The starting point was a 71-residue minibinder set against a target called N-acetyltransferase domain-containing protein, a family whose members move an acetyl group from acetyl-CoA onto an amine. Every structure and every ranking I describe came out of a prediction model; none of it was measured, so whether any of these designs binds in a tube is unknown.

Here is the target: MTPAVTLQTDRLTLRGPVASDFEAIAAFYDDAIRSKGFGGPLPRDQAWRWFASMIGHWHLHGYGFWTVTFKNTNAPLGVVGLWNPEGWPEPELSWVMFDGSEGQGIAFEAATAARNYAYSVMGFETLTSNIIPGNDRSIALAERLGAVYETTYDNINMGIDMLYRHPSPAAVSV

And here is the starting binder: MEEKMTYEEILEKYGRLIREAREAKDYDAMLEYLEEYGKAMRNADATEEERRELVKYEIRVAVEIHEAFQQ

Predicted structure:
Amino acid sequence: MTPAVTLQTDRLTLRGPVASDFEAIAAFYDDAIRSKGFGGPLPRDQAWRWFASMIGHWHLHGYGFWTVTFKNTNAPLGVVGLWNPEGWPEPELSWVMFDGSEGQGIAFEAATAARNYAYSVMGFETLTSNIIPGNDRSIALAERLGAVYETTYDNINMGIDMLYRHPSPAAVSV
Amino acid sequence: MEEKMTYEEILEKYGRLIREAREAKDYDAMLEYLEEYGKAMRNADATEEERRELVKYEIRVAVEIHEAFQQ
């Protein structure tokens, strides 16, 4: 039902979110440490509302978060994608890896595919990533993707956030 | 009629089946059992903490199966 195109990488499928993904989302938001940079923790009823907005974002914008899986299993490993809810300064490339799937290079592989799609199919000319101060893993991933710190600002509902700017489509294509 | 399984029932049944398939190096069976585990987990009669543990286990088995197919 979600109008999301499926993306493929060497080992991953990036698919539209489905109802069965909710349990992984709820588990993520129940983890105060992991979910802090993503607006958590949230009780299960609020996690459901966020999950509904993840699906709705696809309908409203024509882009959104993908659920990331390996090609041969259906377990949600994380969510990666494009996010621009009301109040965001610009569209962002965003990533969340669920407990158990970190340290596998999955986020880099999925984020690279999502950014390539945004640039080559959706016609984005720039992308950002919003990262809370002190989130060293997300900062390292943004830098590995070639993004550069641009500014710090007060992001609606998130508080103080650092904005990283991704390289342009021209810079990533060659 | 669909009956919910508890945390302990899911681990006893599917944890055992997955371990047996692992020992036999039957990764196709592990995939099948993981799919059934996922359905049971999403319909579980479990606390939030138990649900977090079930989700983490699903991911760990998925990583294990993926790594096995890479070798």
């Amino acid at each position: 039902m979600t109008p999301a195109v499926t993306l493929q990488t060497d080992r991953l499928t990036l698919r539209g979110p489905v109802a069965s993904d909710f349990e992984a989302i709820a588990a993520f938001y129940d983890d105060a440490i992991r979910s802090k940079g993503f607006g958590g923790p949230l009780p299960r009823d609020q996690a459901w509302r966020w999950f509904a907005s993840m699906i709705g974002h696809w309908h409203l914008h024509g882009y959104g978060f993908w659920t990331v899986t390996f090609k041969n299993t259906n377990a949600p490993l994380g969510v990666v994608g494009l996010w621009n809810p009301e109040g965001w300064p610009e569209p962002e490339l965003s990533w969340v890896m669920f407990d158990g799937s970190e340290g596998q290079g999955i986020a880099f592989e999925a984020a690279t595919a999502a950014r390539n799609y945004a640039y080559s199919v959706m016609g984005f000319e720039t992308l950002t990533s919003n990262i809370i101060p002190g989130n060293d893993r997300s900062i390292a991933l943004a830098e590995r993707l070639g993004a550069v710190y641009e500014t710090t600002y007060d992001n609606i509902n998130m508080g103080i956030d650092m904005l990283y700017r991704h390289p342009s489509p021209a810079a990533v294509s060659v | 009629m669909e009956e919910k399984m508890t945390y302990e029932e899911i681990l006893e049944k599917y944890g055992r089946l997955i371990r047996e398939a692992r020992e036999a190096k039957d990764y196709d069976a592990m995939l099948e059992y993981l799919e059934e585990y996922g359905k049971a987990m999403r319909n579980a009669d479990a606390t939030e903490e138990e649900r977090r543990e079930l989700v983490k286990y699903e991911i760990r088995v998925a990583v294990e199966i993926h790594e096995a197919f890479q070798q």

The binder met the target mostly through its long helix 3, with help from helix 2. Near the start of helix 3, binder R51 and R52 formed salt bridges with target E23 and D30, while V55 lay against E23, A24 and A27. Binder E48 sat close to target D30, acid near acid. Further along, K56 paired with D99, E58 touched A75, and I59 rested on F98, G100 and S101. Toward the end, A62 met T73, V63 met F70, H66 met R11 and F70, and F69 met N72. From helix 2, R42 reached S20 and E23, and L31 reached T73. So the target offered acidic spots around a greasy middle, with a basic residue, R11, near the far end.

The first candidate made two changes, A46V in a loop and V63L on helix 3. It ranked worse than the current lead, which stayed the starting design. Position 46 had no lasting contact with the target before or after. L63 kept V63's contact with target F70 and added Q104, and I59 gained L77, but V55 lost E23. Those contacts do not clearly explain the drop, and the two changes cannot be separated.

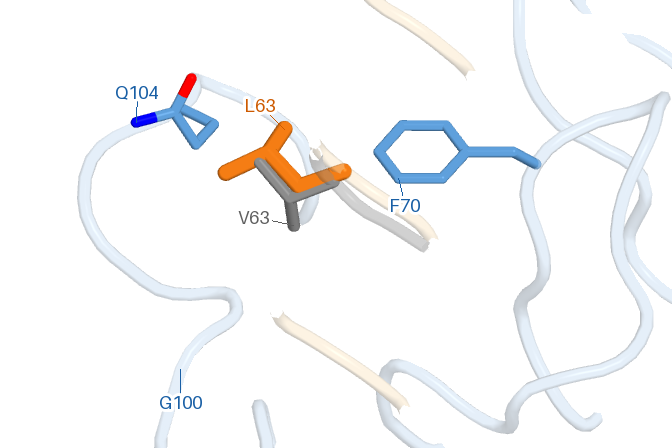
Close-up of V63L, with the old side chain in gray, the new one in orange and target residues F70, G100 and Q104 in blue. In every panel, a dashed line is a polar contact in that particular model; the text follows the consensus of the predictions, so the two can differ.

Next came I59R with H66Q, both on helix 3. By the score this pair was inferior, and the lead was kept. I59 had rested on F98, G100 and S101; R59 touched L77 and F98 and hydrogen-bonded to the backbone of D99. Q66 held on to F70 but lost R11. A likely reason is that a charged side chain suited the greasy surface at F98 less well than isoleucine, though H66Q may have contributed.

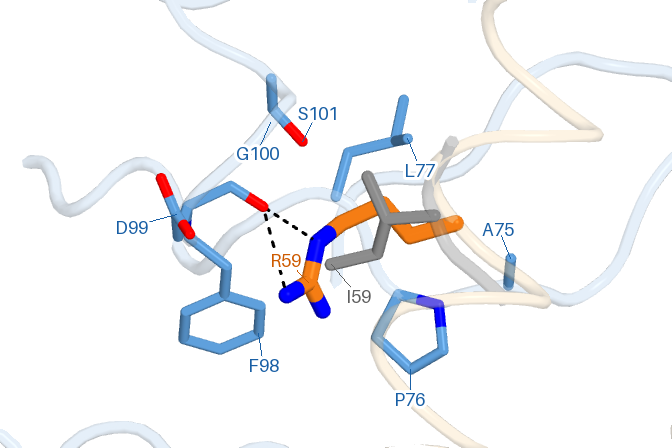
Close-up of I59R beside target residues A75, P76, L77, F98, D99, G100 and S101.

The next candidate had a single change, E35Q on helix 2. Its predicted binding was far weaker, so it was set aside. E35 had only grazed target N74. Q35 instead hydrogen-bonded to the backbone of T152, a residue outside the original contact area, and R52 lost its packing against D30. My inference is that the binder settled differently on the target, at the expense of contacts it already had.

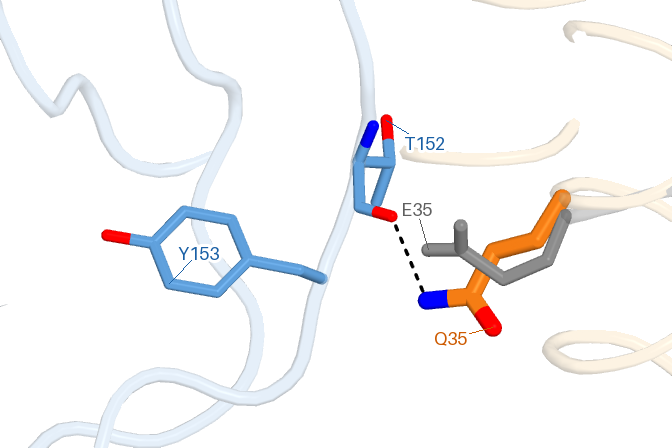
Close-up of E35Q, with the old binder laid onto the new pose and target residues T152 and Y153 drawn.

Then L34Q on helix 2 was combined with R51G on helix 3. The candidate ranked about level with the current lead and did not replace it. Q34 made only light contact with T73 and A75, where L34 had made none that lasted. G51 gave up the salt bridge to target E23, but also removed a positive charge from beside target R44. Those two effects may have roughly cancelled out.

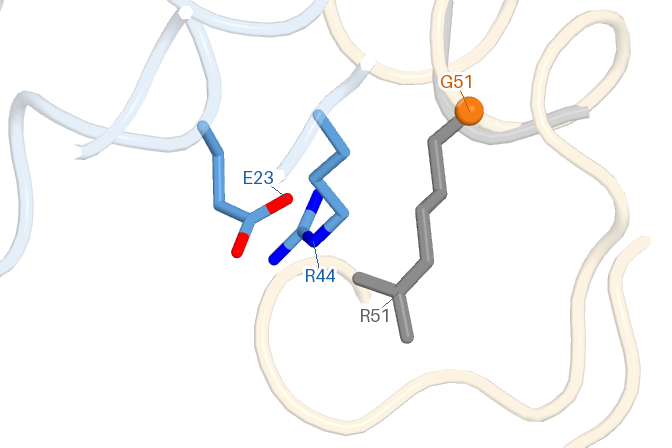
Close-up of R51G, with target residues E23 and R44.

The same position came up again, this time alone: R51K. This one ranked far lower, and the lead stood. Lysine keeps arginine's positive charge, so a salt bridge to E23 was possible on paper, yet the model could not place the complex with confidence. Losing the salt bridge is not a sufficient explanation, since glycine lost it too and held level alongside L34Q. The contacts leave this result unexplained.

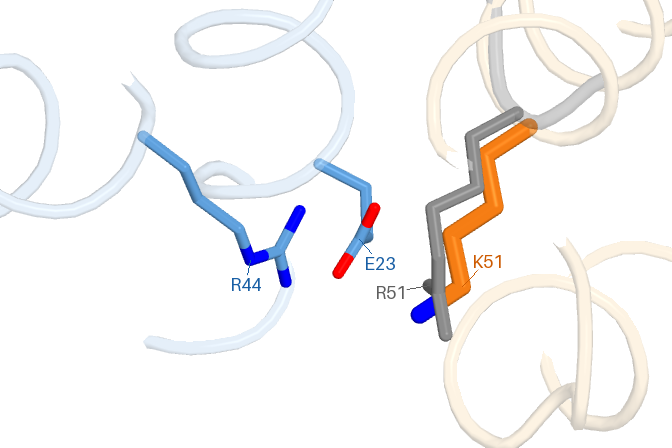
Close-up of R51K, with target residues E23 and R44.

Another helix 3 pair followed, E58D and F69L. It was far inferior by the score and was not adopted. In the lead, E58 touched target A75 and F69 touched N72; in the candidate neither contact could be read, because the predicted pose was unreliable. Both new side chains are smaller than the old ones, which may have cost contact, but the pair does not show which change mattered.

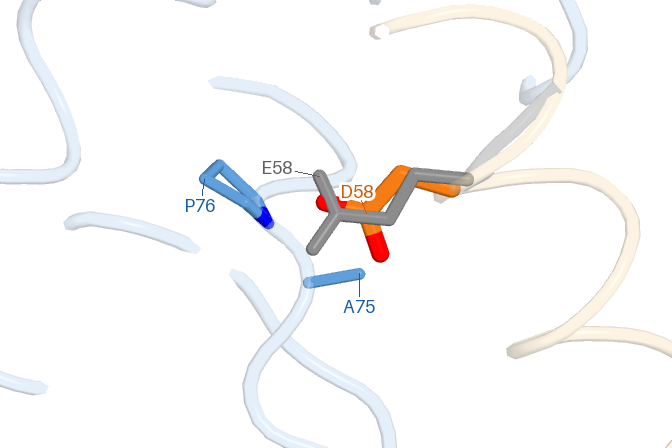
Close-up of E58D, with target residues A75 and P76.

The next pair was E35R on helix 2 and E48W on helix 3. Predicted binding was weaker, and the lead did not move. R35 just brushed N72. W48 left the acid-near-acid arrangement with D30 and lay against A26 and R44 instead. Meanwhile R52 lost its packing on D30, and V55 lost E23. Perhaps the bulky tryptophan disturbed its neighbors, though E35R was there as well.

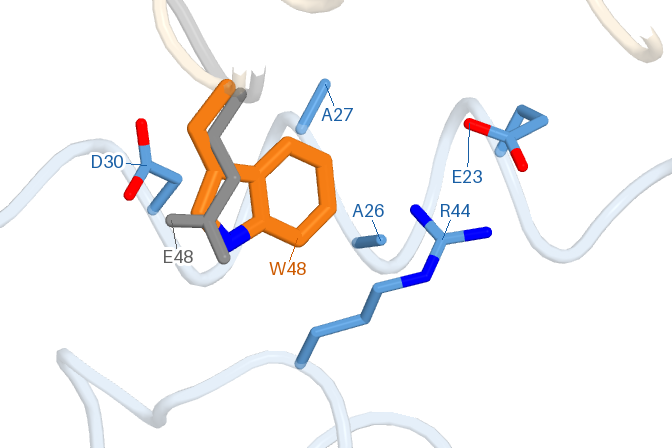
Close-up of E48W, with target residues E23, A26, A27, D30 and R44.

R52G and V63T, both on helix 3, were tried together. The candidate ranked below the current lead, which was retained. G52 had no side chain to pair with target D30 and only skimmed A27. T63 made just slight contact with F70 and Q104, and I59 lost F98 and S101. A missing charge pair and a more polar residue facing F70 would both be expected to hurt, but their shares are unknown.

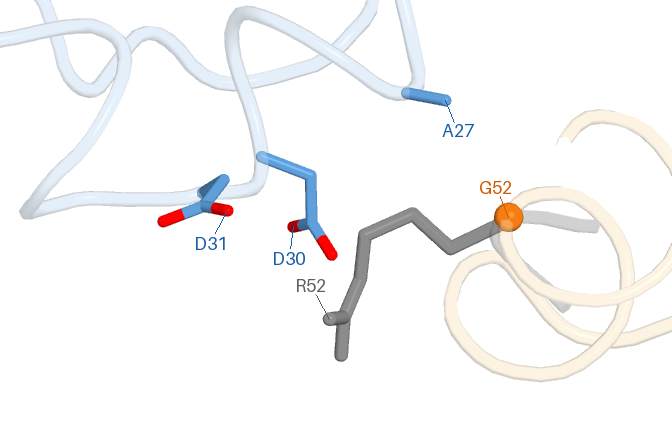
Close-up of R52G, with target residues A27, D30 and D31.

Near the very end of helix 3, the next change was Q70R. It ranked better than everything before it and became the current lead, so R70 was carried forward. Q70 had made no lasting contact. R70 came near target R11, and two positive charges together should not help by themselves. Elsewhere, binder M41 gained contact with E23. The change was alone, so it gets the credit, but the contacts do not really say why.

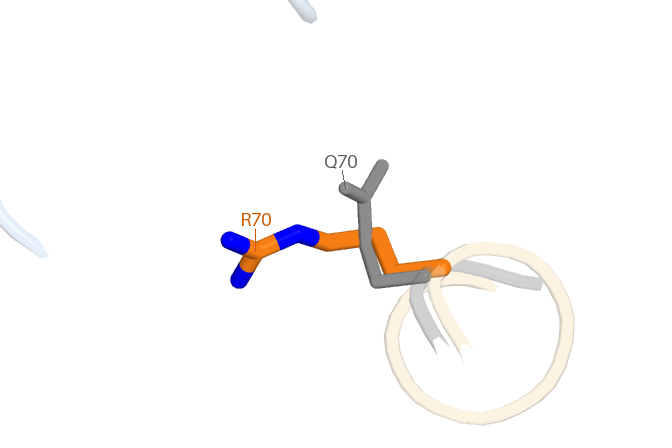
Close-up of Q70R, where no target residue lies near enough to be drawn.

On that new lead, V55F was tried on helix 3. Its predicted binding was much weaker, and the lead stayed in place. V55 had nestled against E23, A24 and A27. F55 kept A24, lost the other two, and reached P76 and F98 instead; M41 also lost E23. The likely problem is size: the ring was probably too big for the space valine had filled.

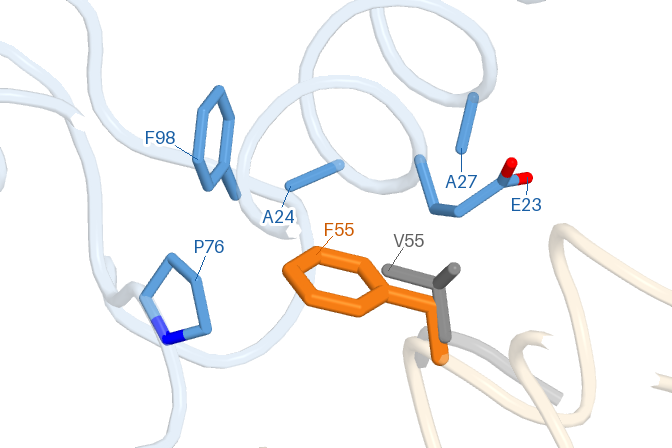
Close-up of V55F, with target residues E23, A24, A27, P76 and F98.

R51K then returned, now joined by E58K. Again the result ranked far worse, and neither change was kept. R51 had held its salt bridge to E23, and E58 had touched A75; with both lysines in place, no dependable pose emerged. R51K had already failed by itself on the earlier lead, so it may account for much of this, and E58K cannot be judged separately.

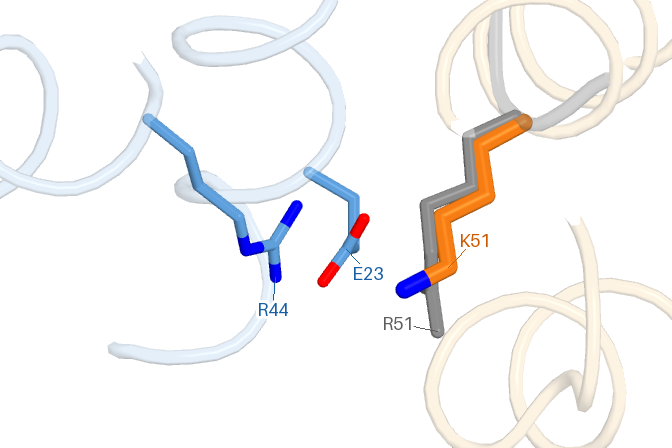
Close-up of R51K, with target residues E23 and R44.

The following candidate paired E48R with K56H, both on helix 3. The score put it about even with the lead, which was therefore kept. R48 turned a like-charge meeting with D30 into a salt bridge. H56 gave up lysine's salt bridge with D99 but hydrogen-bonded to that residue's side chain and backbone. A gain at one position may have offset a loss at the other, though the pair cannot prove it.

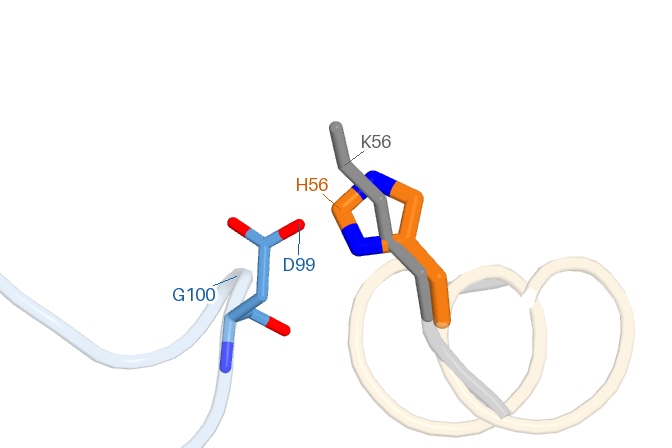
Close-up of K56H, with target residues D99 and G100.

Position 55 was visited once more, with V55H. It ranked lower, and valine remained in the lead. H55 still touched E23, A24 and A27, and even hydrogen-bonded to the backbone of E23, while I59 gained L77. M41, however, lost E23. Histidine is larger and more polar than valine, which probably made it a poorer fit beside the two alanines, despite the added hydrogen bond.

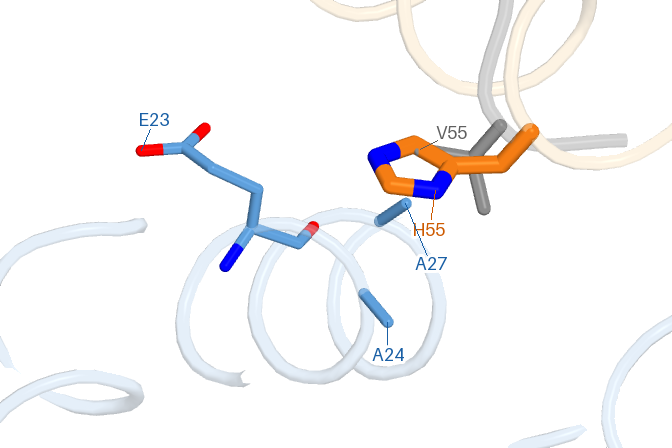
Close-up of V55H, with target residues E23, A24 and A27.

E67S, also on helix 3, was the next single change. There was no real difference in rank, and the lead was left alone. Both E67 and S67 made only marginal contact with target Q104. With so little touching the target, there was probably little to gain or lose from the side chain here.

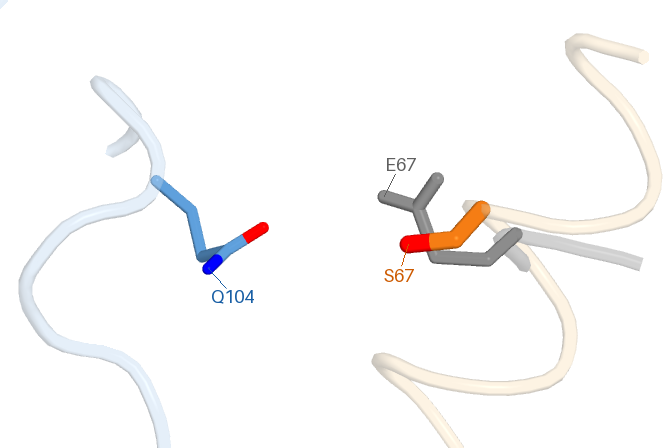
Close-up of E67S, with target residue Q104.

I59E put an acid in the middle of helix 3. By the score it was far inferior, so isoleucine stayed. I59 had been resting on F98, G100 and S101, and with E59 the model no longer found a trustworthy pose. A negative charge was probably a poor replacement for a greasy side chain against F98. The earlier I59R pair had also ranked worse, which fits.

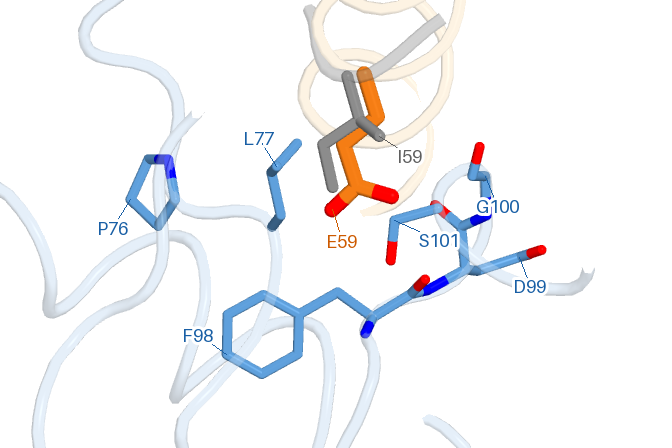
Close-up of I59E, laid onto the earlier design's pose, with target residues P76, L77, F98, D99, G100 and S101.

K56L and R60Q came next, one helix turn apart. The candidate ranked far below the lead and was dropped. K56 had formed a salt bridge with D99, whereas R60 had no lasting contact to lose. The pose again became uncertain. Leucine can neither pair with nor hydrogen-bond to the acid at D99, which is the more likely cause, although R60Q was not tested alone.

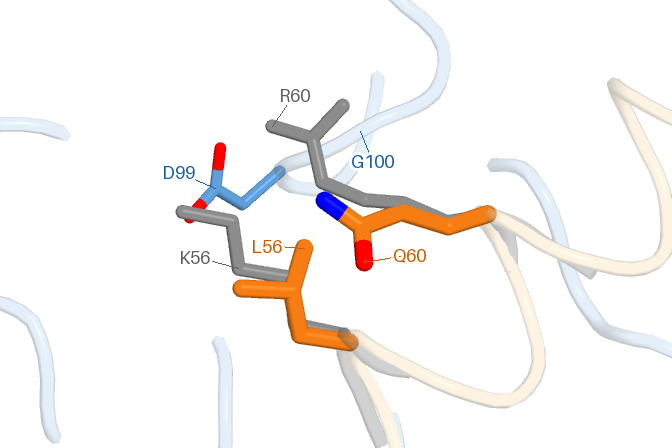
Close-up of K56L and R60Q, with target residues D99 and G100.

Then H66D and F69L were made together near the end of helix 3. This candidate ranked better and became the current lead, with both changes kept alongside R70. D66 still touched R11 and F70 and now formed a salt bridge with R11. L69 kept the contact with N72. R70 moved into contact with R11, L34 gained T73, and A62 gained F70. The opposite charge facing R11 probably helped, but F69L shares the credit.

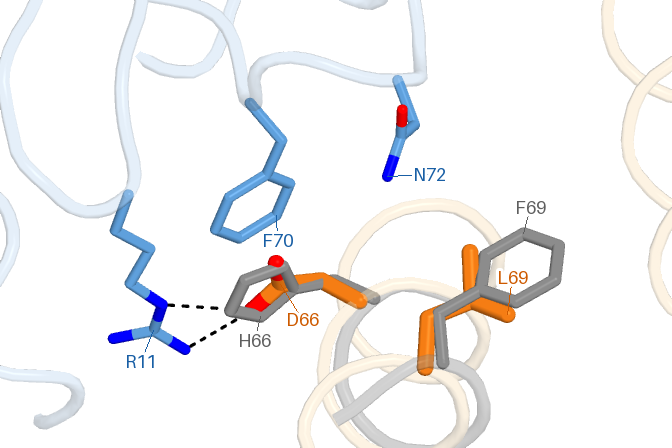
Close-up of H66D and F69L, with target residues R11, F70 and N72.

That was the overall best: the starting design plus Q70R, H66D and F69L, ranked far better than where it began, with a confidently predicted interface.

The best design: MEEKMTYEEILEKYGRLIREAREAKDYDAMLEYLEEYGKAMRNADATEEERRELVKYEIRVAVEIDEALRQ

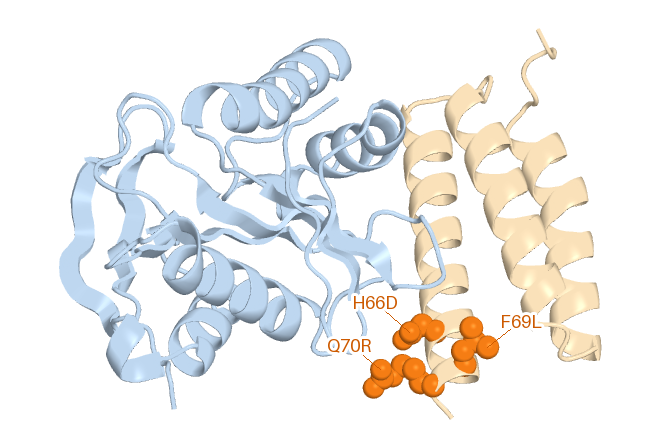
The whole final complex, target in pale blue and binder in pale orange, with the side chains that differ from the start shown as orange spheres.

So what does this target seem to want? The predictions favor a long helix whose side chains follow the surface from acidic, to greasy, to basic.

At the acidic end, they favor arginine at 52 facing D30 and a side chain at 56 that can engage D99. Lysine served there, histidine held level alongside E48R, and leucine came with a steep drop in a pair. At 51, keep arginine and avoid lysine; glycine was tolerated alongside L34Q, so the salt bridge to E23 may not be essential.

In the middle, they favor compact, greasy side chains: valine at 55, since phenylalanine and histidine both ranked worse, and isoleucine at 59, where a charge looks harmful. Valine at 63 also looks worth keeping against F70, though leucine and threonine were only tried in pairs.

At the basic end, an acid at 66 suits R11, and leucine at 69 is acceptable beside it. Arginine at 70 helped, for reasons the contacts leave open.

Away from the center, the predictions advise against replacing E35, and they give no support for changing E58, which was only tested in pairs. Position 67 looks free to vary. The broader lesson is to match charge and size to the residue opposite, and not to count a new hydrogen bond as a gain until you have seen what it displaced.